The target was human probable carboxypeptidase X1 (CPXM1), represented by a sequence that may cover just one domain. The site lay in a group of loops that offered acidic, aromatic and aliphatic side chains along with exposed backbone.

Target sequence: TGCPPLGLESLRVSDSRLEASSSQSFGLGPHRGRLNIQSGLEDGDLYDGAWCAEEQDADPWFQVDAGHPTRFSGVITQGRNSVWRYDWVTSYKVQFSNDSRTWWGSRNHSSGMDAVFPANSDPETPVLNLLPEPQVARFIRLLPQTWLQGGAPCLRAEILAC

The binder was a 120-residue nanobody (VHH), and its starting sequence was: EVQLLESGGGEVQPGGSLRLSCAASGFTFELYSISWYRQAPGKQREWVSKIYTQGRTAYAESVKGRFTISRDNAKNTLYLQMSSLRAEDTAVYYCARHEYPRGLDAFDIWGQGTLVTVKP

Predicted starting complex, target first:
Amino acid sequence: TGCPPLGLESLRVSDSRLEASSSQSFGLGPHRGRLNIQSGLEDGDLYDGAWCAEEQDADPWFQVDAGHPTRFSGVITQGRNSVWRYDWVTSYKVQFSNDSRTWWGSRNHSSGMDAVFPANSDPETPVLNLLPEPQVARFIRLLPQTWLQGGAPCLRAEILAC
Amino acid sequence: EVQLLESGGGEVQPGGSLRLSCAASGFTFELYSISWYRQAPGKQREWVSKIYTQGRTAYAESVKGRFTISRDNAKNTLYLQMSSLRAEDTAVYYCARHEYPRGLDAFDIWGQGTLVTVKP
């Protein structure tokens, strides 16, 4: 009954359609921000289990280009799976765009302000947030607002779309 | 403030045992992988053992079978149980918290060290 996943987990959405404001390293880049992706197990593996923005990034965001107008309905997030260090986002906002230049936010109906979604509290457990109203757009951004104290904004995600 | 404080060093006879401790404060200890390193006089610092976030352990070849790393997350403490000690184990022992690697050595915080001396 729910809207199906867009395809971050399944790789239907290619790496070229994922972008971020910053990344701590290649192994924590936006191509690693896919639901259920797993960290490498050895010190020489340069692929960790999440996207992580740089710690000094004041305005972190993770962006998905659906490639065409798409009705976005929900977001699933996880924290960082890693042999090195666990991290997770604890709240985020969501924005949409048709051209990746002009953005509008998902709104809280009662306040008229941008909705803030509760996110994760551990590295692995997925958390689903349905948008208050589905939005038709080409691009969707997740904008971490808070994250683990002393840590960094790190997430894996899947997008639900109909 | 993030700190690591080593203790438990001392003098020991060859074949003896010691247990080193590393007390962590100022960060959520259980969320990080942590290593022991050592540095003998006139030598480069060398890696000894590591415990990962998931609990898996790894050891340098020179200490396998003789040293055991463990952690007690409730006490924010890392341990190194050393047995069958040899003269070449004489060194200052350090604990270090790993930072996710940026293509270089993957640690950002060091303790002050604790001296282990194995008498001839």
């Amino acid at each position: 009954t729910g809207c199906p996943p867009l395809g971050l987990e399944s790789l239907r959405v290619s790496d070229s359609r994922l972008e971020a404001s910053s990344s701590q390293s290649f192994g924590l880049g936006p191509h690693r921000g896919r639901l259920n992706i797993q960290s490498g197990l050895e010190d020489g593996d340069l692929y960790d289990g999440a996207w992580c923005a740089e710690e000094q990034d004041a305005d972190p965001w993770f962006q998905v280009d659906a490639g065409h107008p798409t009705r976005f309905s929900g977001v699933i997030t996880q924290g960082r799976n890693s042999v090195w260090r666990y991290d997770w986002v604890t709240s985020y906002k969501v924005q949409f765009s048709n051209d990746s230049r002009t953005w509008w936010g998902s709104r809280n109906h009662s306040s008229g302000m941008d909705a803030v979604f509760p996110a994760n509290s551990d590295p692995e457990t997925p958390v689903l947030n349905l948008l208050p109203e589905p939005q038709v757009a080409r691009f969707i951004r997740l904008l971490p607002q808070t994250w683990l104290q002393g840590g960094a904004p790190c997430l894996r995600a899947e997008i639900l779309a109909c | 403030e993030v700190q690591l404080l080593e203790s438990g060093g001392g003098e020991v006879q060859p074949g003896g045992s010691l247990r080193l401790s590393c007390a962590a404060s100022g960060f959520t200890f259980e969320l990080y992988s942590i290593s022991w390193y050592r540095q003998a006089p006139g030598k480069q610092r060398e890696w000894v053992s590591k415990i990962y976030t998931q609990g898996r352990t790894a050891y340098a070849e020179s200490v396998k079978g003789r040293f055991t790393i463990s952690r007690d997350n409730a006490k924010n403490t890392l341990y190194l149980q050393m047995s069958s000690l040899r003269a070449e184990d004489t060194a200052v022992y350090y604990c270090a918290r790993h930072e996710y690697p940026r293509g270089l050595d993957a640690f950002d915080i060091w303790g002050q060290g604790t001296l282990v001396t194995v008498k001839p």

All structures were computed, and every change in binding described here came from how a model rated the variant's predicted interface, with nothing measured. Residues are numbered sequentially along each chain, without an antibody numbering scheme, and belong to the binder unless marked as the target's. Each trial was built on and compared with the best design so far, called the parent.

In the starting model, CDR1 and CDR2 lay against the target loop running from S82 to Y86, with L31, S33 and T53 making backbone-to-backbone hydrogen bonds to it. K50 and Y52 engaged target D43, while H98 and Y100 of CDR3 rested against target W84.

## Trial 1: Q54->I/R56->W

Two polar CDR2 residues were replaced with hydrophobic ones. Q54 had hydrogen-bonded to the backbone of target S82 and touched target V83, and R56 had hydrogen-bonded to the backbone of target L41. The variant was predicted to bind much more weakly, and the starting design remained the parent. The model could not place it reliably on the target. Lost hydrogen bonds or added bulk may have been responsible, but the two replacements could not be judged separately.

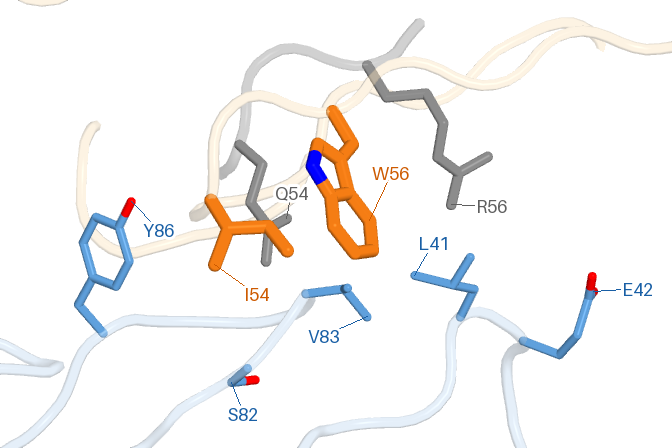
Q54->I/R56->W near target L41, E42, S82, V83 and Y86, with old side chains in gray, new ones in orange and target residues in blue. Throughout, dashed lines are the polar contacts of just the one model drawn; only those that persist from model to model count as bonds in the text.

## Trial 2: Q54->G/L104->Y

Q54, which met target S82 and V83, became glycine, and L104 in CDR3, which had no stable target contact, became tyrosine. The predicted effect was positive, and this variant became the parent. G54 only grazed target Y86, and Y104 made no consistent contact at this stage. The contacts did not explain the gain, although they suggested that the glutamine's hydrogen bond was dispensable.

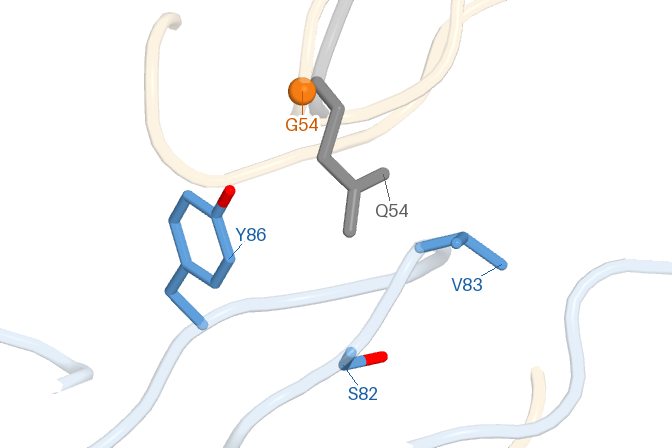
Q54->G beside target S82, V83 and Y86.

## Trial 3: Y52->H

Histidine replaced Y52 in CDR2, which had hydrogen-bonded to target D43 and leaned on target V83. This single replacement was predicted to be very harmful and was dropped. No dependable binding geometry emerged. The shorter histidine probably could not span the distance to the carboxylate as the tyrosine ring and hydroxyl had.

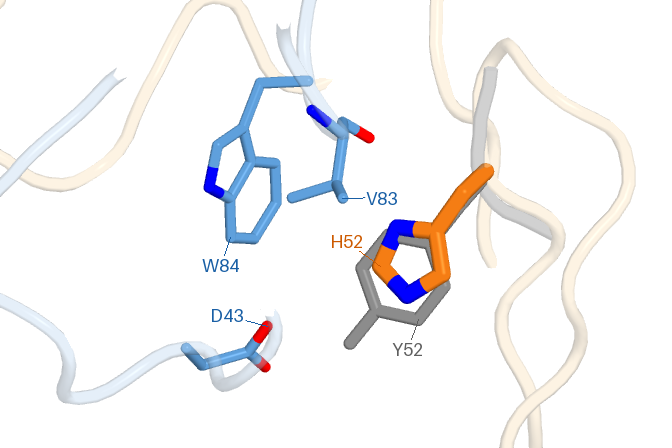
Y52->H with target D43, V83 and W84.

## Trial 4: Y52->W/G54->Q

Y52, the link between target D43 and V83, was enlarged to tryptophan, while G54, in faint contact with target Y86, reverted to glutamine. A large predicted loss followed, so the parent stood. The modelled complex was too uncertain to read contacts from. Tryptophan lacks the hydroxyl that suited the acidic target residue, but the return of glutamine may also have contributed.

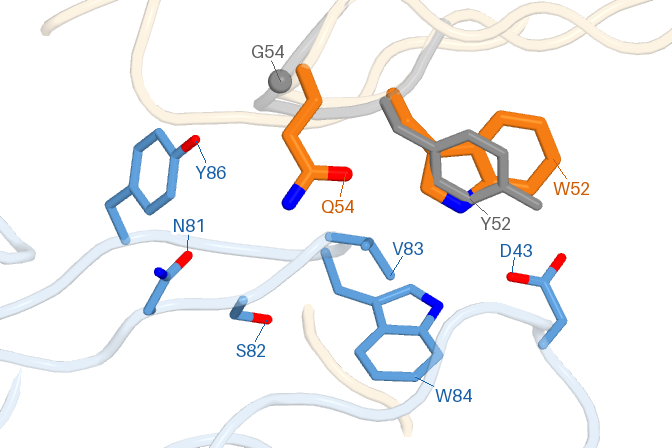
Y52->W/G54->Q among target D43, N81, S82, V83, W84 and Y86.

## Trial 5: T53->N/G54->Q

The same reversion at G54 was paired with asparagine at position 53 in CDR2. T53 had hydrogen-bonded to the backbone of target S82 and V83 and nestled against target V83, W84, R85 and Y86. The pair was predicted to diminish binding sharply and was not kept. The variant's position on the target was unresolved. A longer, more polar side chain may have fitted the threonine's niche poorly, though this trial did not isolate it.

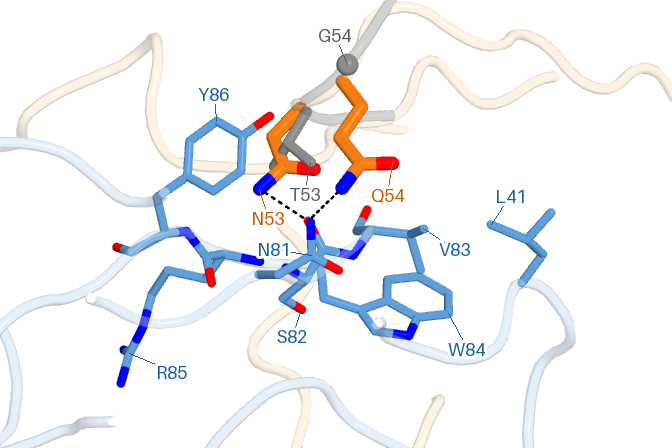
T53->N/G54->Q with target L41 and the target loop from N81 to Y86.

## Trial 6: T53->S

T53, seated against the target loop from S82 to Y86, became serine, which retains the hydroxyl but lacks the methyl group. The predicted effect was strongly negative, and threonine stayed. The model found no convincing arrangement for the complex. A hydroxyl alone was apparently insufficient, and the methyl probably filled space against the loop or held the hydroxyl in a useful orientation.

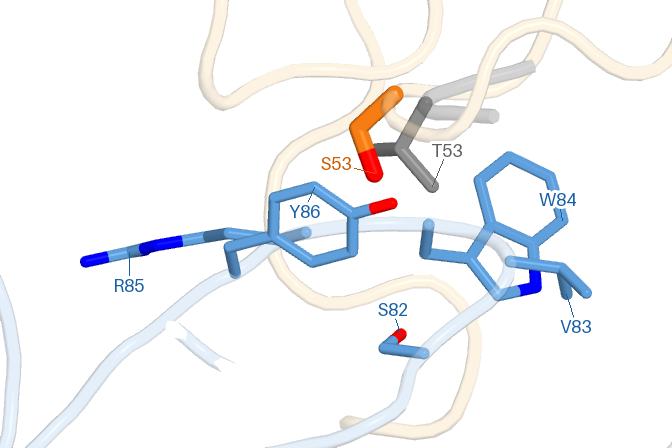
T53->S against target S82, V83, W84, R85 and Y86.

## Trial 7: S33->A/K50->R

Alanine replaced S33 in CDR1, which had touched target W84 and hydrogen-bonded to its backbone through both side chain and main chain. Arginine replaced K50 in CDR2, a salt-bridge partner of target D43. The variant was predicted to bind much more tightly and became the parent.

A33 gave up the side-chain hydrogen bond but preserved the other contacts. R50 maintained the salt bridge and also lay against target W84, as Y52 now did. The flat guanidinium group of arginine can pair with a carboxylate while resting on an aromatic ring, which plausibly suited this spot, although the gain belonged to both replacements together.

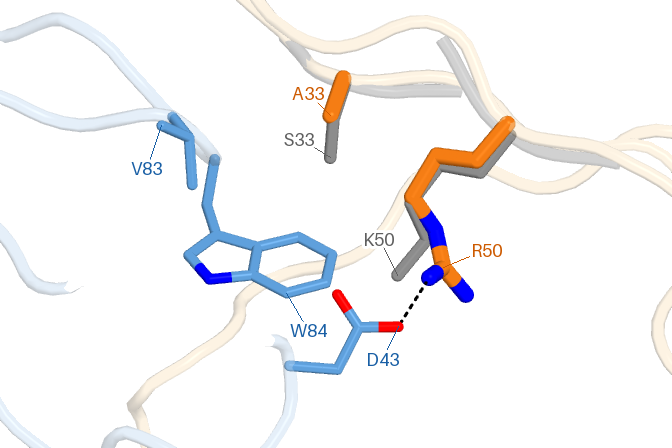
S33->A/K50->R with target D43, V83 and W84.

## Trial 8: R50->K

R50, in contact with target D43 and W84, was returned to lysine while A33 remained. The reversion was predicted to be very harmful, so arginine was carried forward. The lysine variant could not be docked with confidence. With alanine at 33, positive charge alone therefore seemed inadequate at 50. Lysine had formed the salt bridge alongside S33, so the serine's extra hydrogen bond may have mattered more when arginine was absent.

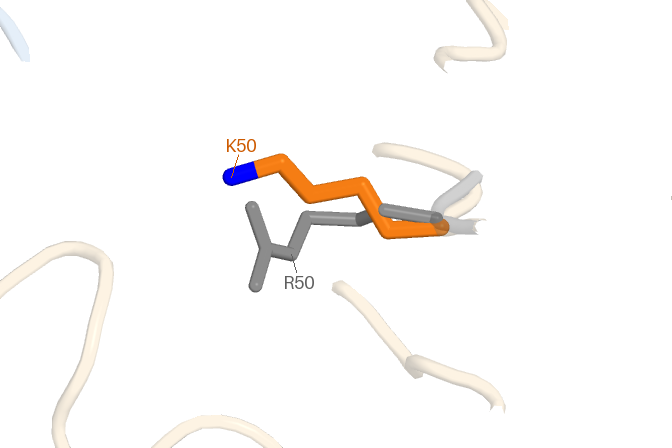
R50->K, with the parent laid onto the variant's pose and no target residues drawn.

## Trial 9: Y52->H/A58->E

Y52, now touching target D43, V83 and W84, became histidine, and A58 in CDR2, which had no lasting target contact, became glutamate. The result was a large predicted loss, and neither replacement was retained. H52 still touched target V83 and W84, but its hydrogen bond went to the backbone of target V83 instead of to D43. E58 placed a negative charge near target E42 and D43, and T53 and H98 lost contact with target W84. Charge repulsion probably compounded the loss of the tyrosine.

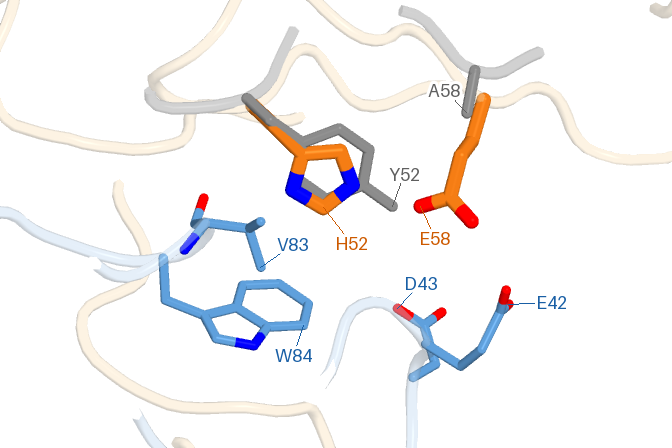
Y52->H/A58->E near target E42, D43, V83 and W84.

## Trial 10: L31->I/R56->Y

Isoleucine replaced L31 in CDR1, which had shared a backbone hydrogen bond with target Y86 and sat against target Y86, W88 and L148. Tyrosine replaced R56, which had bonded to the backbone of target L41. Binding was predicted to be much weaker, leaving the parent unchanged. I31 reproduced the leucine's contacts and P101 reached target S25, but Y56 had no stable partner. The missing arginine hydrogen bond was the more visible explanation, though a subtler cost of isoleucine was not excluded.

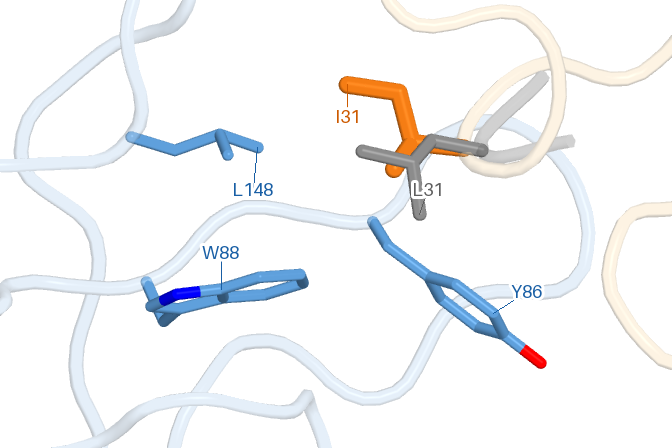
L31->I against target Y86, W88 and L148.

## Trial 11: E30->S/A58->K

E30 in CDR1 became serine and A58 became lysine; neither original residue had consistently touched the target. The pair was predicted to boost binding slightly, and the variant became the parent. S30 remained without a steady contact, whereas K58 formed a salt bridge with target D43. Added positive charge likely complemented this acidic loop, in keeping with the predicted loss in the glutamate-containing variant of trial 9, but removing E30 may also have helped.

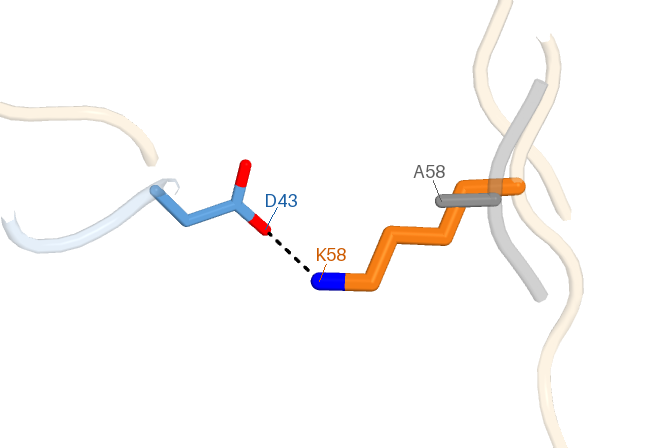
A58->K beside target D43.

## Trial 12: Y52->W/K58->A

Y52 became tryptophan and K58 reverted to alanine. Both had bonded to target D43, and the tyrosine had also covered target V83 and W84. The predicted effect was strongly negative, and the parent was retained. W52 preserved the nonpolar contacts, but neither new residue engaged target D43. Y104 also lost the contacts with target D43 and W84 that it had acquired by this stage. New interactions, including a salt bridge from E99 to target R85, apparently did not make up for releasing the acidic loop.

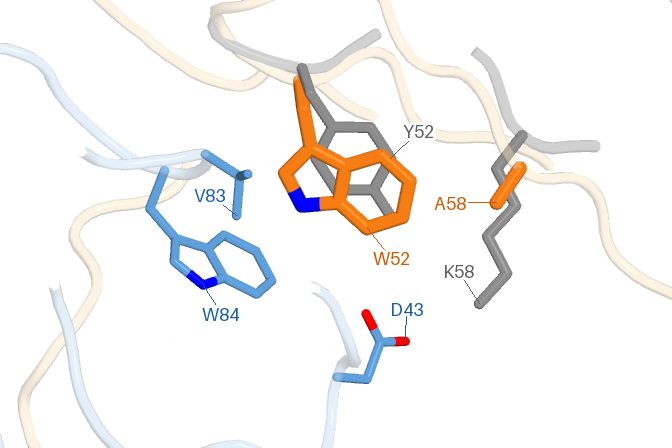
Y52->W/K58->A with target D43, V83 and W84.

## Trial 13: Y52->L/R56->Q

Leucine and glutamine replaced Y52 and R56, which had hydrogen-bonded to target D43 and the backbone of target L41, respectively. This variant was predicted to bind far more weakly and was set aside. L52 still lay against target V83 and W84, but both hydrogen bonds were gone. Although Y100 and Y104 gained bonds to the target backbone, the result suggested that nonpolar contact at 52 and a shorter polar residue at 56 were poor substitutes for the original pair.

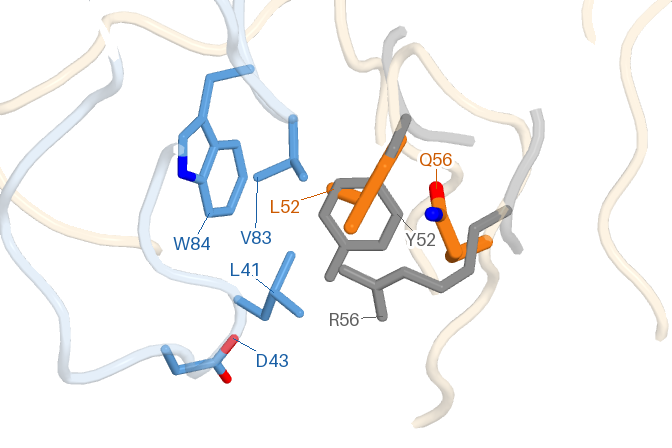
Y52->L/R56->Q near target L41, D43, V83 and W84.

## Trial 14: L31->K/Y52->W

Lysine replaced L31 on the patch formed by target Y86, W88 and L148, and tryptophan again replaced Y52 beside target D43, V83 and W84. The combination was predicted to be very harmful and was discarded. Its placement was too doubtful to assign contacts. A charge on that hydrophobic patch could have been costly, but every other variant with W52 had also fared badly, so the lysine's share was unclear.

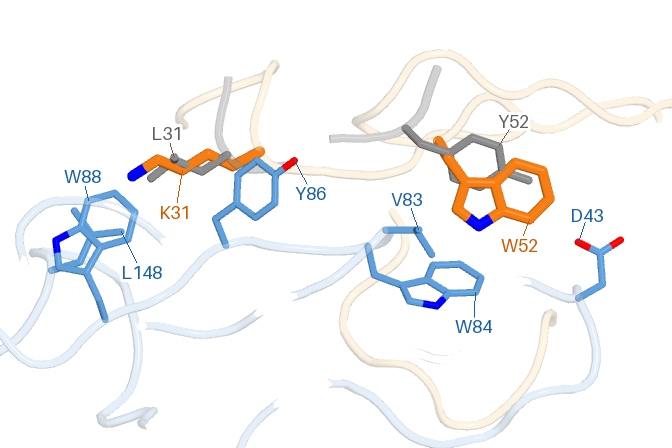
L31->K/Y52->W with target D43, V83, W84, Y86, W88 and L148.

## Trial 15: L31->M/T53->N

L31, on the same hydrophobic patch, became methionine, and T53, held against target S82 to Y86, became asparagine. The predicted loss was large, and the parent stayed. M31 kept its backbone hydrogen bond but no longer reached target L148. N53 lost the side-chain hydrogen bond to the backbone of target V83 and the contact with target R85. Either replacement may have loosened the fit, and a cost at 53 would agree with the earlier trials there.

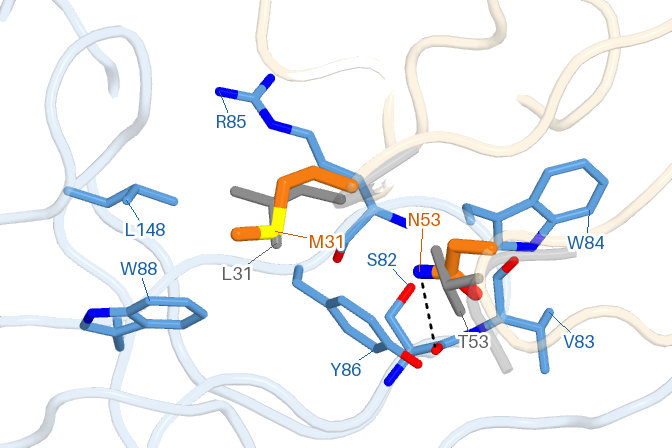
L31->M/T53->N with the target loop from S82 to Y86 and target W88 and L148.

## The final design and what the target favored

The best design was the variant from trial 11, carrying E30->S/S33->A/K50->R/Q54->G/A58->K/L104->Y. It was predicted to bind much more tightly than the start, and its interface was modelled with moderate confidence.

Final sequence: EVQLLESGGGEVQPGGSLRLSCAASGFTFSLYAISWYRQAPGKQREWVSRIYTGGRTKYAESVKGRFTISRDNAKNTLYLQMSSLRAEDTAVYYCARHEYPRGYDAFDIWGQGTLVTVKP

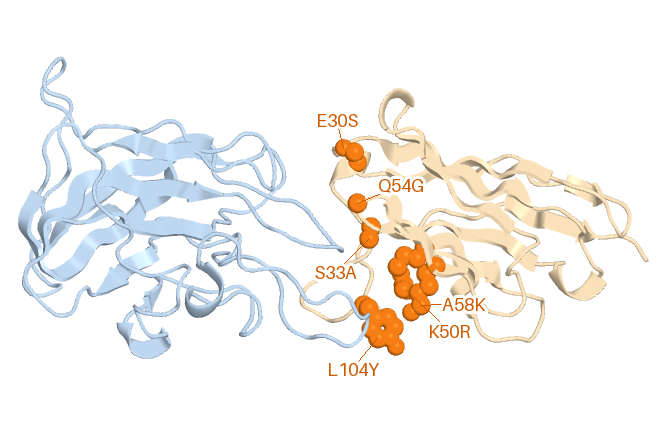
The whole final complex, with the target in pale blue, the binder in pale orange and side chains that differ from the start as orange spheres.

The predictions favored a binder that held two neighboring target loops at once. Along target S82 to Y86, positions 31, 33 and 53 supplied backbone hydrogen bonds. Position 53 favored threonine, with both its hydroxyl and methyl, and leucine at 31 covered target Y86, W88 and L148. Small residues sat at 33 and 54, while R50, Y52, H98, Y100 and Y104 gathered around target W84.

At the acidic target loop, the predictions favored arginine at 50 and tyrosine at 52, each linking target D43 to W84. Arginine at 56, reaching the backbone of target L41, and lysine at 58, pairing with target D43, were supported only by paired replacements. The models argued against replacing Y52 or T53, even conservatively, and against lysine at 50 alongside A33. Less directly, they disfavored giving up R56, charging position 31 or placing an acidic side chain at 58.